Researcher: The target is a gammaproteobacterial glutamyl-tRNA synthetase, the enzyme that loads glutamate onto its tRNA, or possibly just one domain of it. The site spans helices and adjoining loops, and the binder is an antibody Fv.

Target sequence: MARQPLEVVRDKLAAISDWTAENVHHAIQATADELEVGMGKVGMPLRVAVTGVGQSPALDVTVHAIGKSRSVDRINKALAFIAEREGQAS

Starting design: VH: QVQLQESGPGLVKPSETLSLTCTVSGYSISNGDYWGWIRQPPGKGLEWIGSIYNGERINYNPSLKTRVTISVDTSKNQFSLKLSSVTAADTAVYYCARLPDLWNLPPNGDDDELNIWGQGTMVTVSS VL: QSALTQPPSASGSPGQSVTISCTGTSSDDVRINDVSWYQQHPGKAPKLMIYEVSERLSGVPDRFSGSKSGNTASLTVSGLQAEDEADYYCSSTTRNDRWVFGGGTKLTVL

Computed backbone of the complex, before any changes:
Amino acid sequence: MARQPLEVVRDKLAAISDWTAENVHHAIQATADELEVGMGKVGMPLRVAVTGVGQSPALDVTVHAIGKSRSVDRINKALAFIAEREGQAS
Amino acid sequence: QVQLQESGPGLVKPSETLSLTCTVSGYSISNGDYWGWIRQPPGKGLEWIGSIYNGERINYNPSLKTRVTISVDTSKNQFSLKLSSVTAADTAVYYCARLPDLWNLPPNGDDDELNIWGQGTMVTVSS
Amino acid sequence: QSALTQPPSASGSPGQSVTISCTGTSSDDVRINDVSWYQQHPGKAPKLMIYEVSERLSGVPDRFSGSKSGNTASLTVSGLQAEDEADYYCSSTTRNDRWVFGGGTKLTVL
């Protein structure tokens, strides 16, 4: 289940005031640190959410190039999809 | 295929500056990874000297920070090490390496590109 | 001293299992959930075996396994073979983006 990593990383990305690849990288690290998981537990679901695939260039560079607004929108779409599947299972 | 190759003098006199260059082929050093210098004195362990992230941000081992400079030439896809005021304690094999950044898996899902070190170059500090 | 502590040596007979520990500080300085393991044979560059505690690279035999408990990561080599005789290093990053290698463990196959 990738819901919590996506929620936390979305919020940290949205809070970035200076949109740089370095600060995107830091937001991903801070998410992993907060959740006490390895970076891959955040990075894989984020990559799928923002690119639709499990393969892409370096994730922080990719998210930076996509832009803050579009990245947050794509994460929200992924979260809405997860919520629909959870509601249907209940 | 990604390859890393160290180059530079193998013999350096005490108090002088050790200077090495790592040439990277098959992958851009600006493409989101850590690229580092690591050394290993004969019969001893690995010591991280410093690294570059994404061709931009450079971090150094605090124990060497006053003597070390790492630089990047993105047009040549190279990064370099200068270590000033060397002594015999700086005699070691010096490696350049792609240091793994776990969320930055290769684009095709092939993980054998995560294990890329140069072959190493011995630098001896001697009068 | 390194922020990652390893025993200097370990040994086992062929077919046995050996576990090498890698202990970080109890502080938040070392990312124990991102520990990697390297194998180094004499005269060779280190070779990455395991990353993110337990993920084996392609081509690494499944008799090599990684685990974590608390602030200690472990590399276990089961079914010990002669070619496993090498130096083993754990590595991770700190929260201020510095890399750390453990002191290394010489594994001897008796």

Modeller: All structures and binding outcomes here are computed rather than measured. Numbering is sequential along each chain. H: and L: mark the antibody's heavy and light chains, and unprefixed residues are the target's. Each round mutates the parent, the best design so far.

Researcher: We begin with H:Arg57Gln + H:Asn104Gly + L:Arg31Ser + L:Asp97Gln. The arginines form salt bridges with Glu22 and Asp33 respectively, H:Asn104 hydrogen-bonds to the Leu59 backbone, and L:Asp97 to Gln29. Is this likely to hurt the interaction?

Modeller: Yes, the prediction is far worse, with no reliable binding arrangement. Removing both positive charges beside acidic partners may contribute.

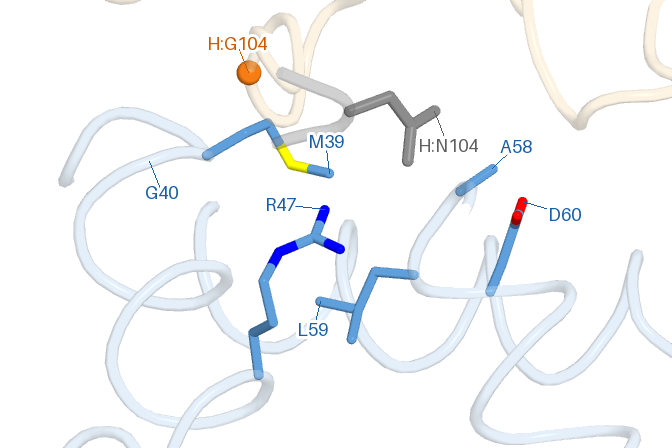
H:Asn104Gly overlaid on the parent's pose near Arg47, Ala58 and Leu59, with the old side chain gray, the new orange and target residues blue. These views use one predicted model apiece and draw its polar contacts as dashes; only those that persist from model to model count as bonds in the text.

Researcher: Next is H:Tyr34Trp + H:Asn104Arg + L:Arg31Asp + L:Glu52Ile. H:Tyr34 hydrogen-bonds to His25 and L:Glu52 to the Gly40 backbone; the other two contact Leu59 and Asp33 as before. Would this lose grip?

Modeller: Yes, its predicted grip loosens greatly, and its placement is uncertain. Aspartate at L:31 could repel Asp33, and isoleucine's side chain cannot hydrogen-bond.

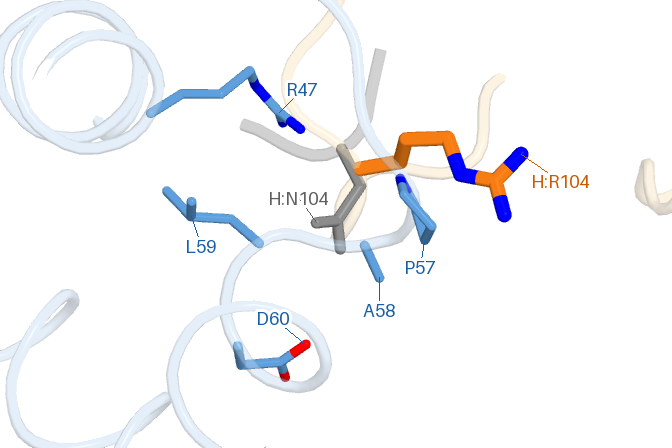
H:Asn104Arg beside Arg47, Ala58 and Leu59.

Researcher: Consider H:Trp103Glu + L:Asn33Phe. The CDR-H3 tryptophan rests against His25, Met39 and Leu59, while the CDR-L1 asparagine bonds to the Glu36 backbone and touches Val37. How does this stack up against the parent?

Modeller: Far ahead in the prediction, so it becomes the parent. H:Glu103 hydrogen-bonds to His25 and the Asp60 backbone while lying against Ile28, Met39 and Leu59. L:Phe33 covers Glu36 and Val37. H:Arg57 switches its salt bridge to Asp60, and H:Leu102 gains a backbone bond with Gly40. Glutamate's carbon stem and polar tip may suit this mixed pocket despite Asp60's like charge, but neither mutation is tested alone.

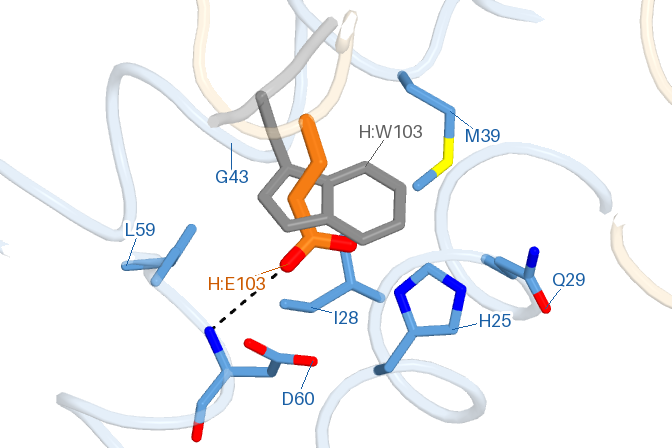
H:Trp103Glu among His25, Ile28, Met39, Leu59 and Asp60.

Researcher: Does H:Arg57Tyr + H:Leu102Phe harm binding? It changes the CDR-H2 residue paired with Asp60 and the CDR-H3 residue bonded to Gly40.

Modeller: Yes, a large loss is predicted. H:Phe102 keeps the backbone bond and reaches Met39, but H:Tyr57 only touches Glu22, and H:Glu103 leaves Met39 and Leu59. Losing the salt bridge and disturbing that pocket could both matter.

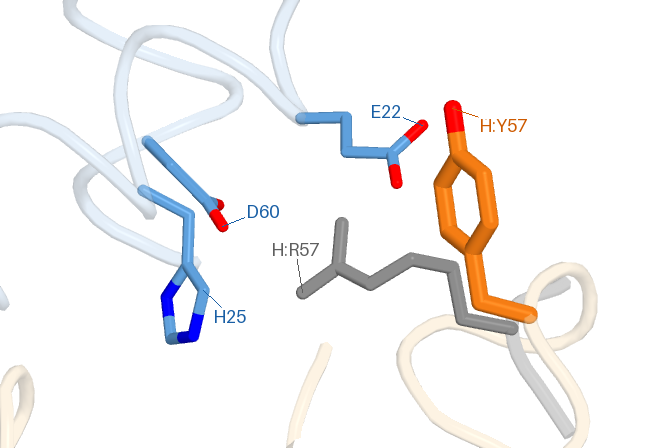
H:Arg57Tyr near Glu22, His25 and Asp60.

Researcher: Take H:Tyr53Phe + H:Arg57Lys + L:Phe33Tyr + L:Glu52Ile. Both heavy-chain residues engage Asp60, and L:Phe33 covers Glu36 and Val37. L:Glu52, in CDR-L2, now bonds to the Met39 and Gly40 backbone and pairs with Lys41. Would the grip weaken?

Modeller: Yes, sharply, according to the prediction, which finds no dependable pose. Lysine keeps the positive charge, but the lost tyrosine hydroxyl and glutamate carboxylate may leave polar partners unsatisfied.

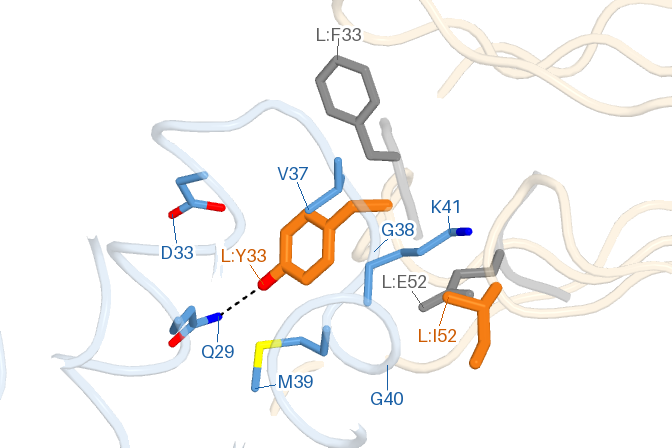
L:Phe33Tyr and L:Glu52Ile along Val37, Gly38, Met39, Gly40 and Lys41.

Researcher: How does H:Leu102Pro + H:Pro107Glu compare? The leucine bonds to Gly40, and the proline, further along CDR-H3, sits against Gly54 and Gln55.

Modeller: It is predicted to fall behind. The Gly40 bond survives, H:Pro102 touches Met39, and H:Glu107 meets Met44 instead. H:Glu103 loses Leu59 and L:Asp34 loses its packing against Met39, so moving a proline may reshape the loop unfavorably.

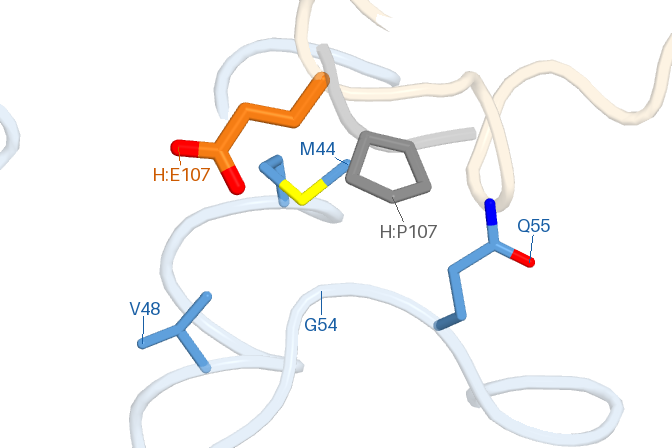
H:Pro107Glu near Met44, Gly54 and Gln55.

Researcher: Is H:Pro107Asn + L:Arg31Phe likely to hurt? That proline contacts Gly54 and Gln55, while the arginine pairs with Asp33 and touches Met39.

Modeller: Yes, the modelled loss is large. H:Asn107 lies against Met44 and Gly54, L:Phe31 meets Asp33 with no charge to offer, and H:Tyr53 lets go of Asp60. Poorer pairing with both aspartates is a plausible cause.

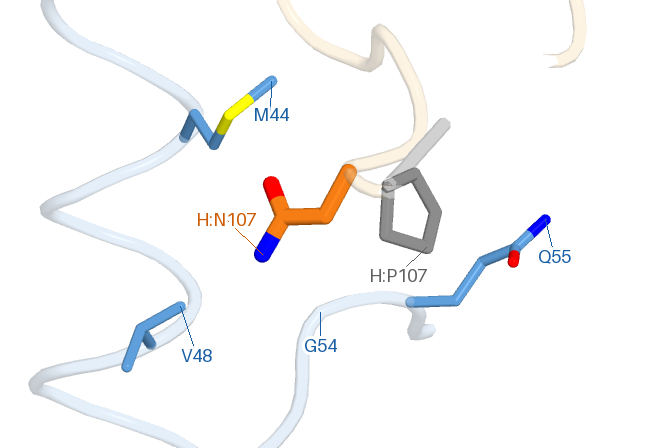
H:Pro107Asn beside Met44, Gly54 and Gln55.

Researcher: Now H:Asn104Lys + H:Pro107Asp + L:Phe33Tyr + L:Glu55Asp. H:Asn104 bonds to Arg47 and the Leu59 backbone, and L:Glu55 grazes Lys41. The proline meets Gly54 and Gln55, the phenylalanine Glu36 and Val37. Would this lose its hold?

Modeller: Yes, its computed hold is much weaker. L:Tyr33 gains a bond to Glu36 and L:Asp55 a salt bridge with Lys41. However, H:Lys104 brings positive charge against Arg47, H:Asp107 hardly reaches Gln55, and the H:Leu102–Gly40 and H:Glu103–Asp60 bonds disappear. The CDR-H3 losses probably outweigh the light-chain gains.

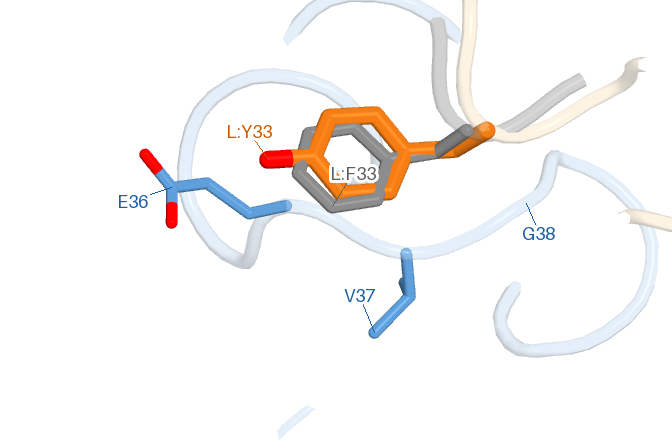
L:Phe33Tyr beside Glu36, Val37 and Gly38.

Researcher: Where does H:Leu102Phe + H:Asn104Ala + H:Pro106Trp + L:Glu52Asn stand? H:Pro106 only brushes Met44; the others bond to Arg47, Leu59 and the Met39–Lys41 stretch.

Modeller: Far behind in the prediction, without a trustworthy pose. Alanine lacks asparagine's hydrogen-bonding amide, and asparagine at L:52 cannot form a salt bridge with Lys41. Either could contribute.

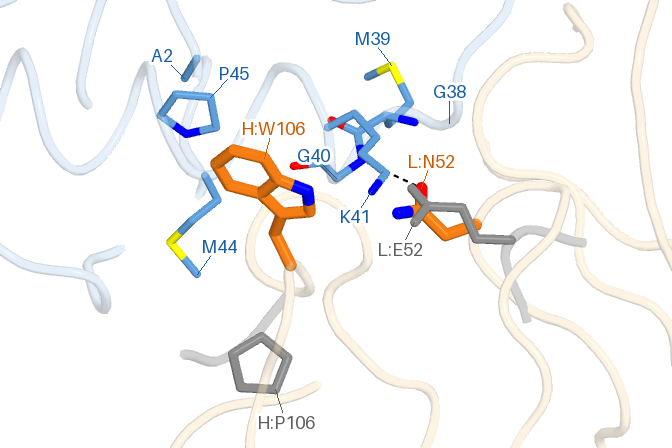
L:Glu52Asn and H:Pro106Trp near Met39, Gly40, Lys41 and Met44.

Researcher: H:Arg57His + H:Glu103Tyr replaces Asp60's salt-bridge partner and the glutamate between His25 and Leu59. Is that damaging?

Modeller: Yes, it is predicted to be much worse. H:Tyr103 bonds to His25 and Asp60 and packs broadly, but H:His57 makes no lasting contact, the antibody shifts, and H:Leu102 loses its Gly40 bond. The larger ring may fit only by displacing the surrounding interface.

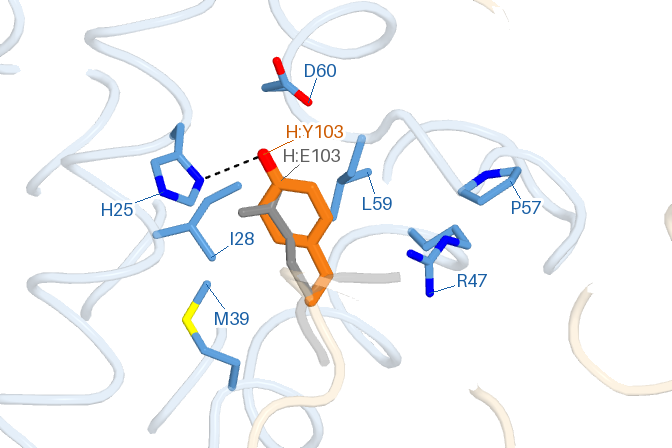
H:Glu103Tyr among His25, Ile28, Met39, Leu59 and Asp60.

Researcher: Would H:Pro107Gln + L:Glu52Trp loosen the grip? The proline rests on Gly54 and Gln55, and the glutamate holds Met39 through Lys41.

Modeller: Yes, the expected grip is far looser, and no convincing pose emerges. Tryptophan is bulky and uncharged, probably a poor match for backbone amides and a lysine, though the proline's loss may also count.

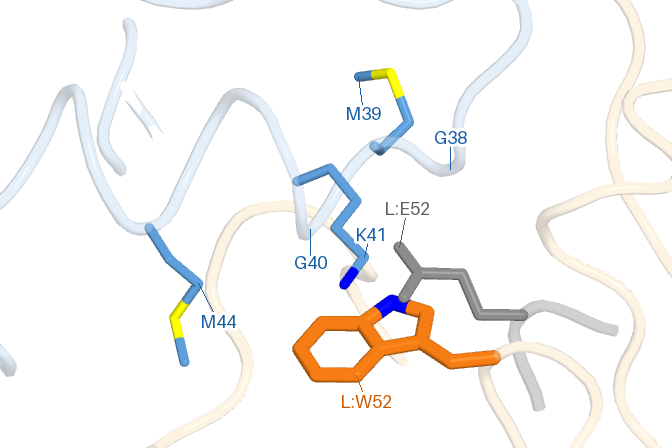
L:Glu52Trp beside Met39, Gly40 and Lys41.

Researcher: How does H:Tyr34Glu + L:Phe33Met measure up? The tyrosine now scarcely meets His25, and the phenylalanine covers Glu36 and Val37.

Modeller: Roughly level in the prediction, so the parent stays. H:Glu34 has no stable contact, and L:Met33 covers the same two residues. Neither aromatic ring appears essential.

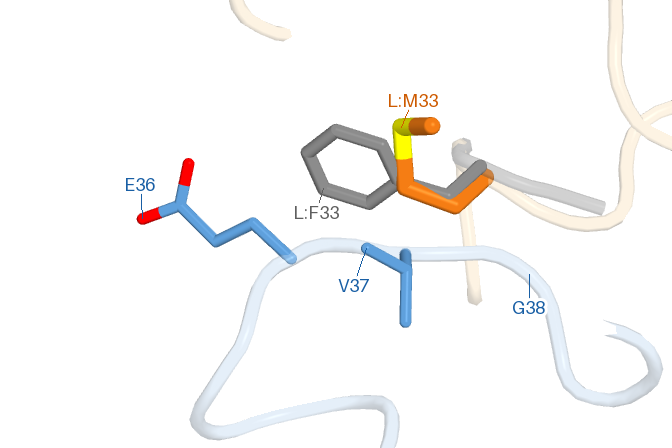
L:Phe33Met beside Glu36 and Val37.

Researcher: Might H:Leu102Pro + L:Phe33Asn + L:Asp97Thr + L:Arg98Glu hurt? The first two positions contact Gly40 and Glu36–Val37. In CDR-L3, the aspartate bonds to His25 and Gln29, while the arginine has no regular partner.

Modeller: Yes, binding is predicted to drop. H:Pro102 and L:Asn33 keep those contacts and L:Glu98 stays free, but L:Thr97 bonds only to His25, and H:Tyr53 trades Asp60 for Ala58. Threonine may be too short to bridge both partners, though its share of the loss is unclear.

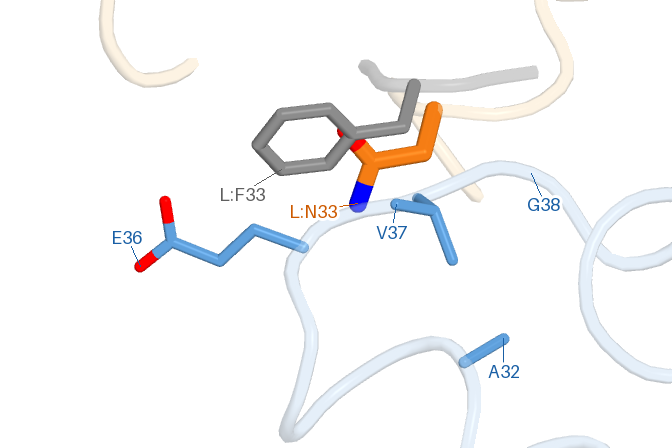
L:Phe33Asn near Glu36, Val37 and Gly38.

Researcher: With H:Arg57Phe + H:Leu102Gln + H:Leu105Ile + H:Pro107Thr, would the grip slip? The arginine pairs with Asp60, both leucines contact Gly40, and the proline meets Gly54 and Gln55.

Modeller: Yes, the prediction is much poorer and leaves the pose unresolved. Phenylalanine cannot form the salt bridge, and the CDR-H3 mutations may alter the loop's shape.

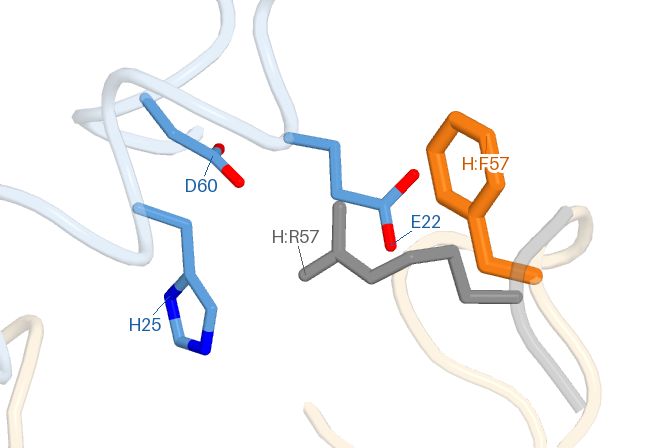
H:Arg57Phe overlaid on the parent's pose near Glu22, His25 and Asp60.

Researcher: How does H:Arg57Tyr + H:Leu105Phe + H:Pro106Gly + H:Pro107Gly rank? Again the arginine pairs with Asp60, while the loop residues lie by Gly40, Met44, Gly54 and Gln55.

Modeller: It is predicted to trail badly, with no credible placement. Besides the lost charge, swapping rigid prolines for glycines probably makes CDR-H3 floppier and costlier to order on binding.

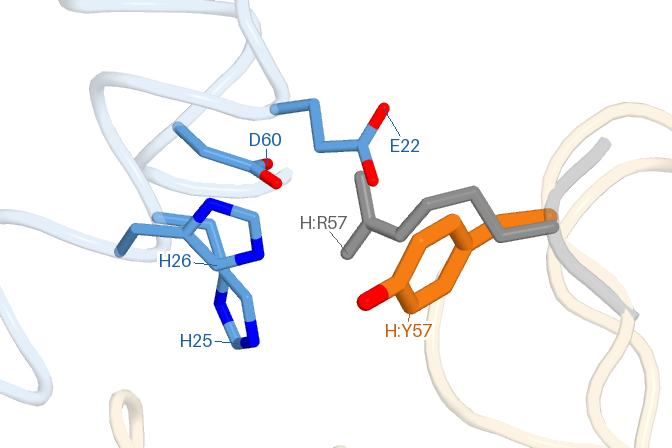
H:Arg57Tyr overlaid on the parent's pose near Glu22, His25 and Asp60.

Researcher: Is H:Leu102Phe + H:Glu103Gln + H:Leu105Tyr + H:Pro107Val detrimental? The leucines contact Gly40, the glutamate bonds to His25 and Asp60, and the proline meets Gly54 and Gln55.

Modeller: Yes, it is computed to bind less well. H:Phe102 keeps its bond, H:Tyr105 skims Gly40 and Met44, and H:Val107 retains Gly54. H:Gln103 bonds to Asp60 and Arg47 but loses His25, as does L:Asp97, and H:Arg57's salt bridge goes. Removing the like charge beside Asp60 apparently does not offset these losses.

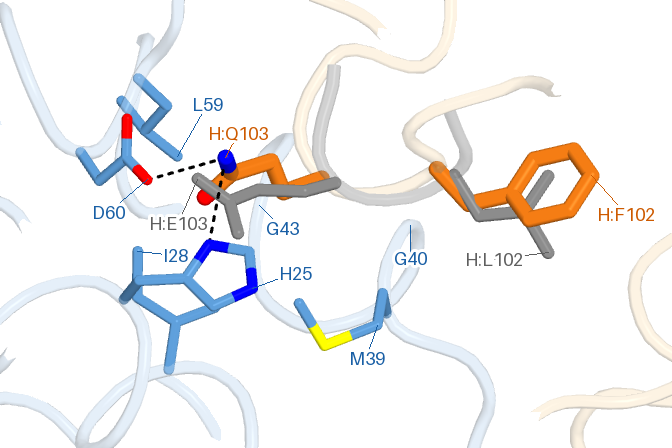
H:Glu103Gln and H:Leu102Phe near His25, Met39, Gly40 and Asp60.

Researcher: Would H:Asn31Gly + H:Asp33Gly + L:Phe33Ser + L:Leu57Pro lose grip? Only the phenylalanine has steady contacts, with Glu36 and Val37.

Modeller: No, its predicted grip tightens, making it the new parent. L:Ser33 hydrogen-bonds to the Glu36 backbone and still touches Val37, while the other three stay off the target. That bond may help, but the starting asparagine makes it too, and the CDR-H1 glycines or CDR-L2 proline could act through loop shape.

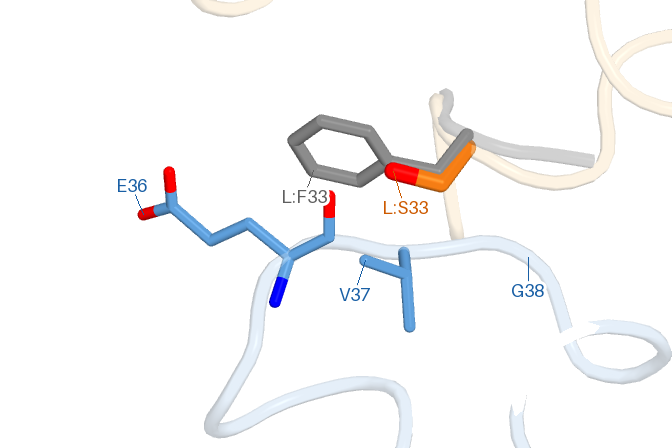
L:Phe33Ser beside Glu36, Val37 and Gly38.

Researcher: How does H:Leu114Ser + L:Ser33Phe compare with this parent? The CDR-H3 leucine has no steady target contact, and the serine bonds to the Glu36 backbone.

Modeller: Far behind, by prediction. H:Ser114 stays off the target. L:Phe33 touches Asp33, Glu36 and Val37 without the bond, and L:Asp34 loses its packing against Met39. Phenylalanine is tolerated in the previous parent, so contacts alone do not explain so large a drop; H:Leu114 may support the loop from within.

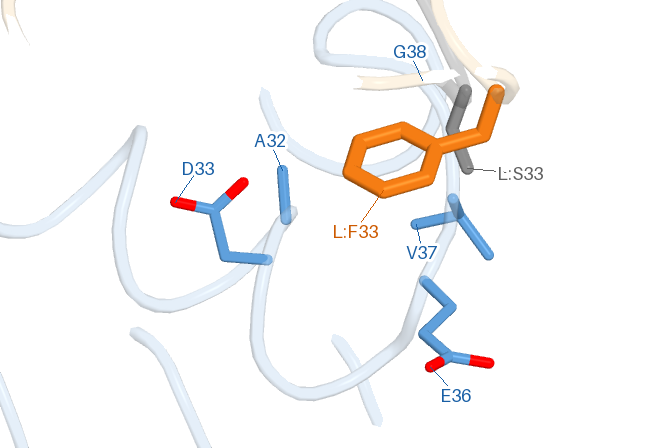
L:Ser33Phe near Asp33, Glu36 and Val37.

Researcher: Which design comes out best, and what does this target want?

Modeller: The best carries H:Asn31Gly + H:Asp33Gly + H:Trp103Glu + L:Asn33Ser + L:Leu57Pro. It is predicted to bind far better than the start, with a confidently modelled interface.

Final design: VH: QVQLQESGPGLVKPSETLSLTCTVSGYSISGGGYWGWIRQPPGKGLEWIGSIYNGERINYNPSLKTRVTISVDTSKNQFSLKLSSVTAADTAVYYCARLPDLENLPPNGDDDELNIWGQGTMVTVSS VL: QSALTQPPSASGSPGQSVTISCTGTSSDDVRISDVSWYQQHPGKAPKLMIYEVSERPSGVPDRFSGSKSGNTASLTVSGLQAEDEADYYCSSTTRNDRWVFGGGTKLTVL

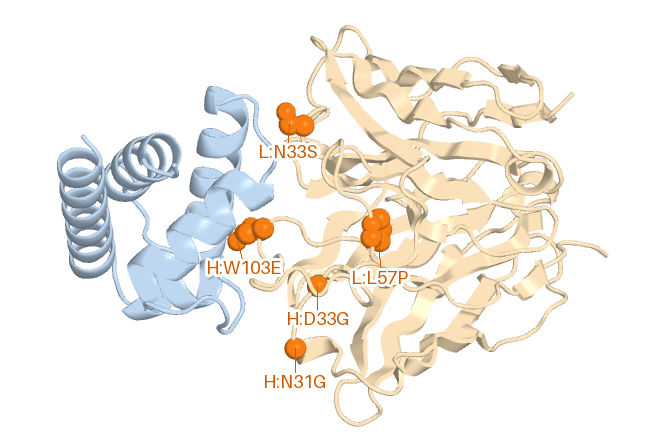
The whole final complex, with the target pale blue, the binder pale orange and side chains that differ from the start as orange spheres.

Modeller: The predictions favor polar groups matched to the target's exposed backbone and charges, although mutations always come in combination, so individual roles are inferred. In the heavy chain, they favor H:Glu103 bridging His25 and the Asp60 backbone across a hydrophobic patch, H:Asn104 bonding to Arg47 and Leu59, and positively charged H:Arg57 beside Asp60 and Glu22. H:Leu102 holds Gly40 through its backbone, and rigid H:Pro107 rests on Met44 and Gly54.

In the light chain, they favor carboxylates: L:Glu52 against Met39 through Lys41, L:Glu55 at Lys41, L:Asp34 at the Met39 backbone, and L:Asp97 between His25 and Gln29. L:Arg31 lies along Gln29 and Asp33. Position L:33 tolerates varied side chains, with the best design using a small hydrogen-bonding serine that joins framework L:Lys68 at the Glu36 backbone.

The predictions argue against losing the charge at L:52, replacing H:Arg57 or H:Asn104, removing CDR-H3's prolines, or gaining bulky contacts at the expense of existing hydrogen bonds and salt bridges.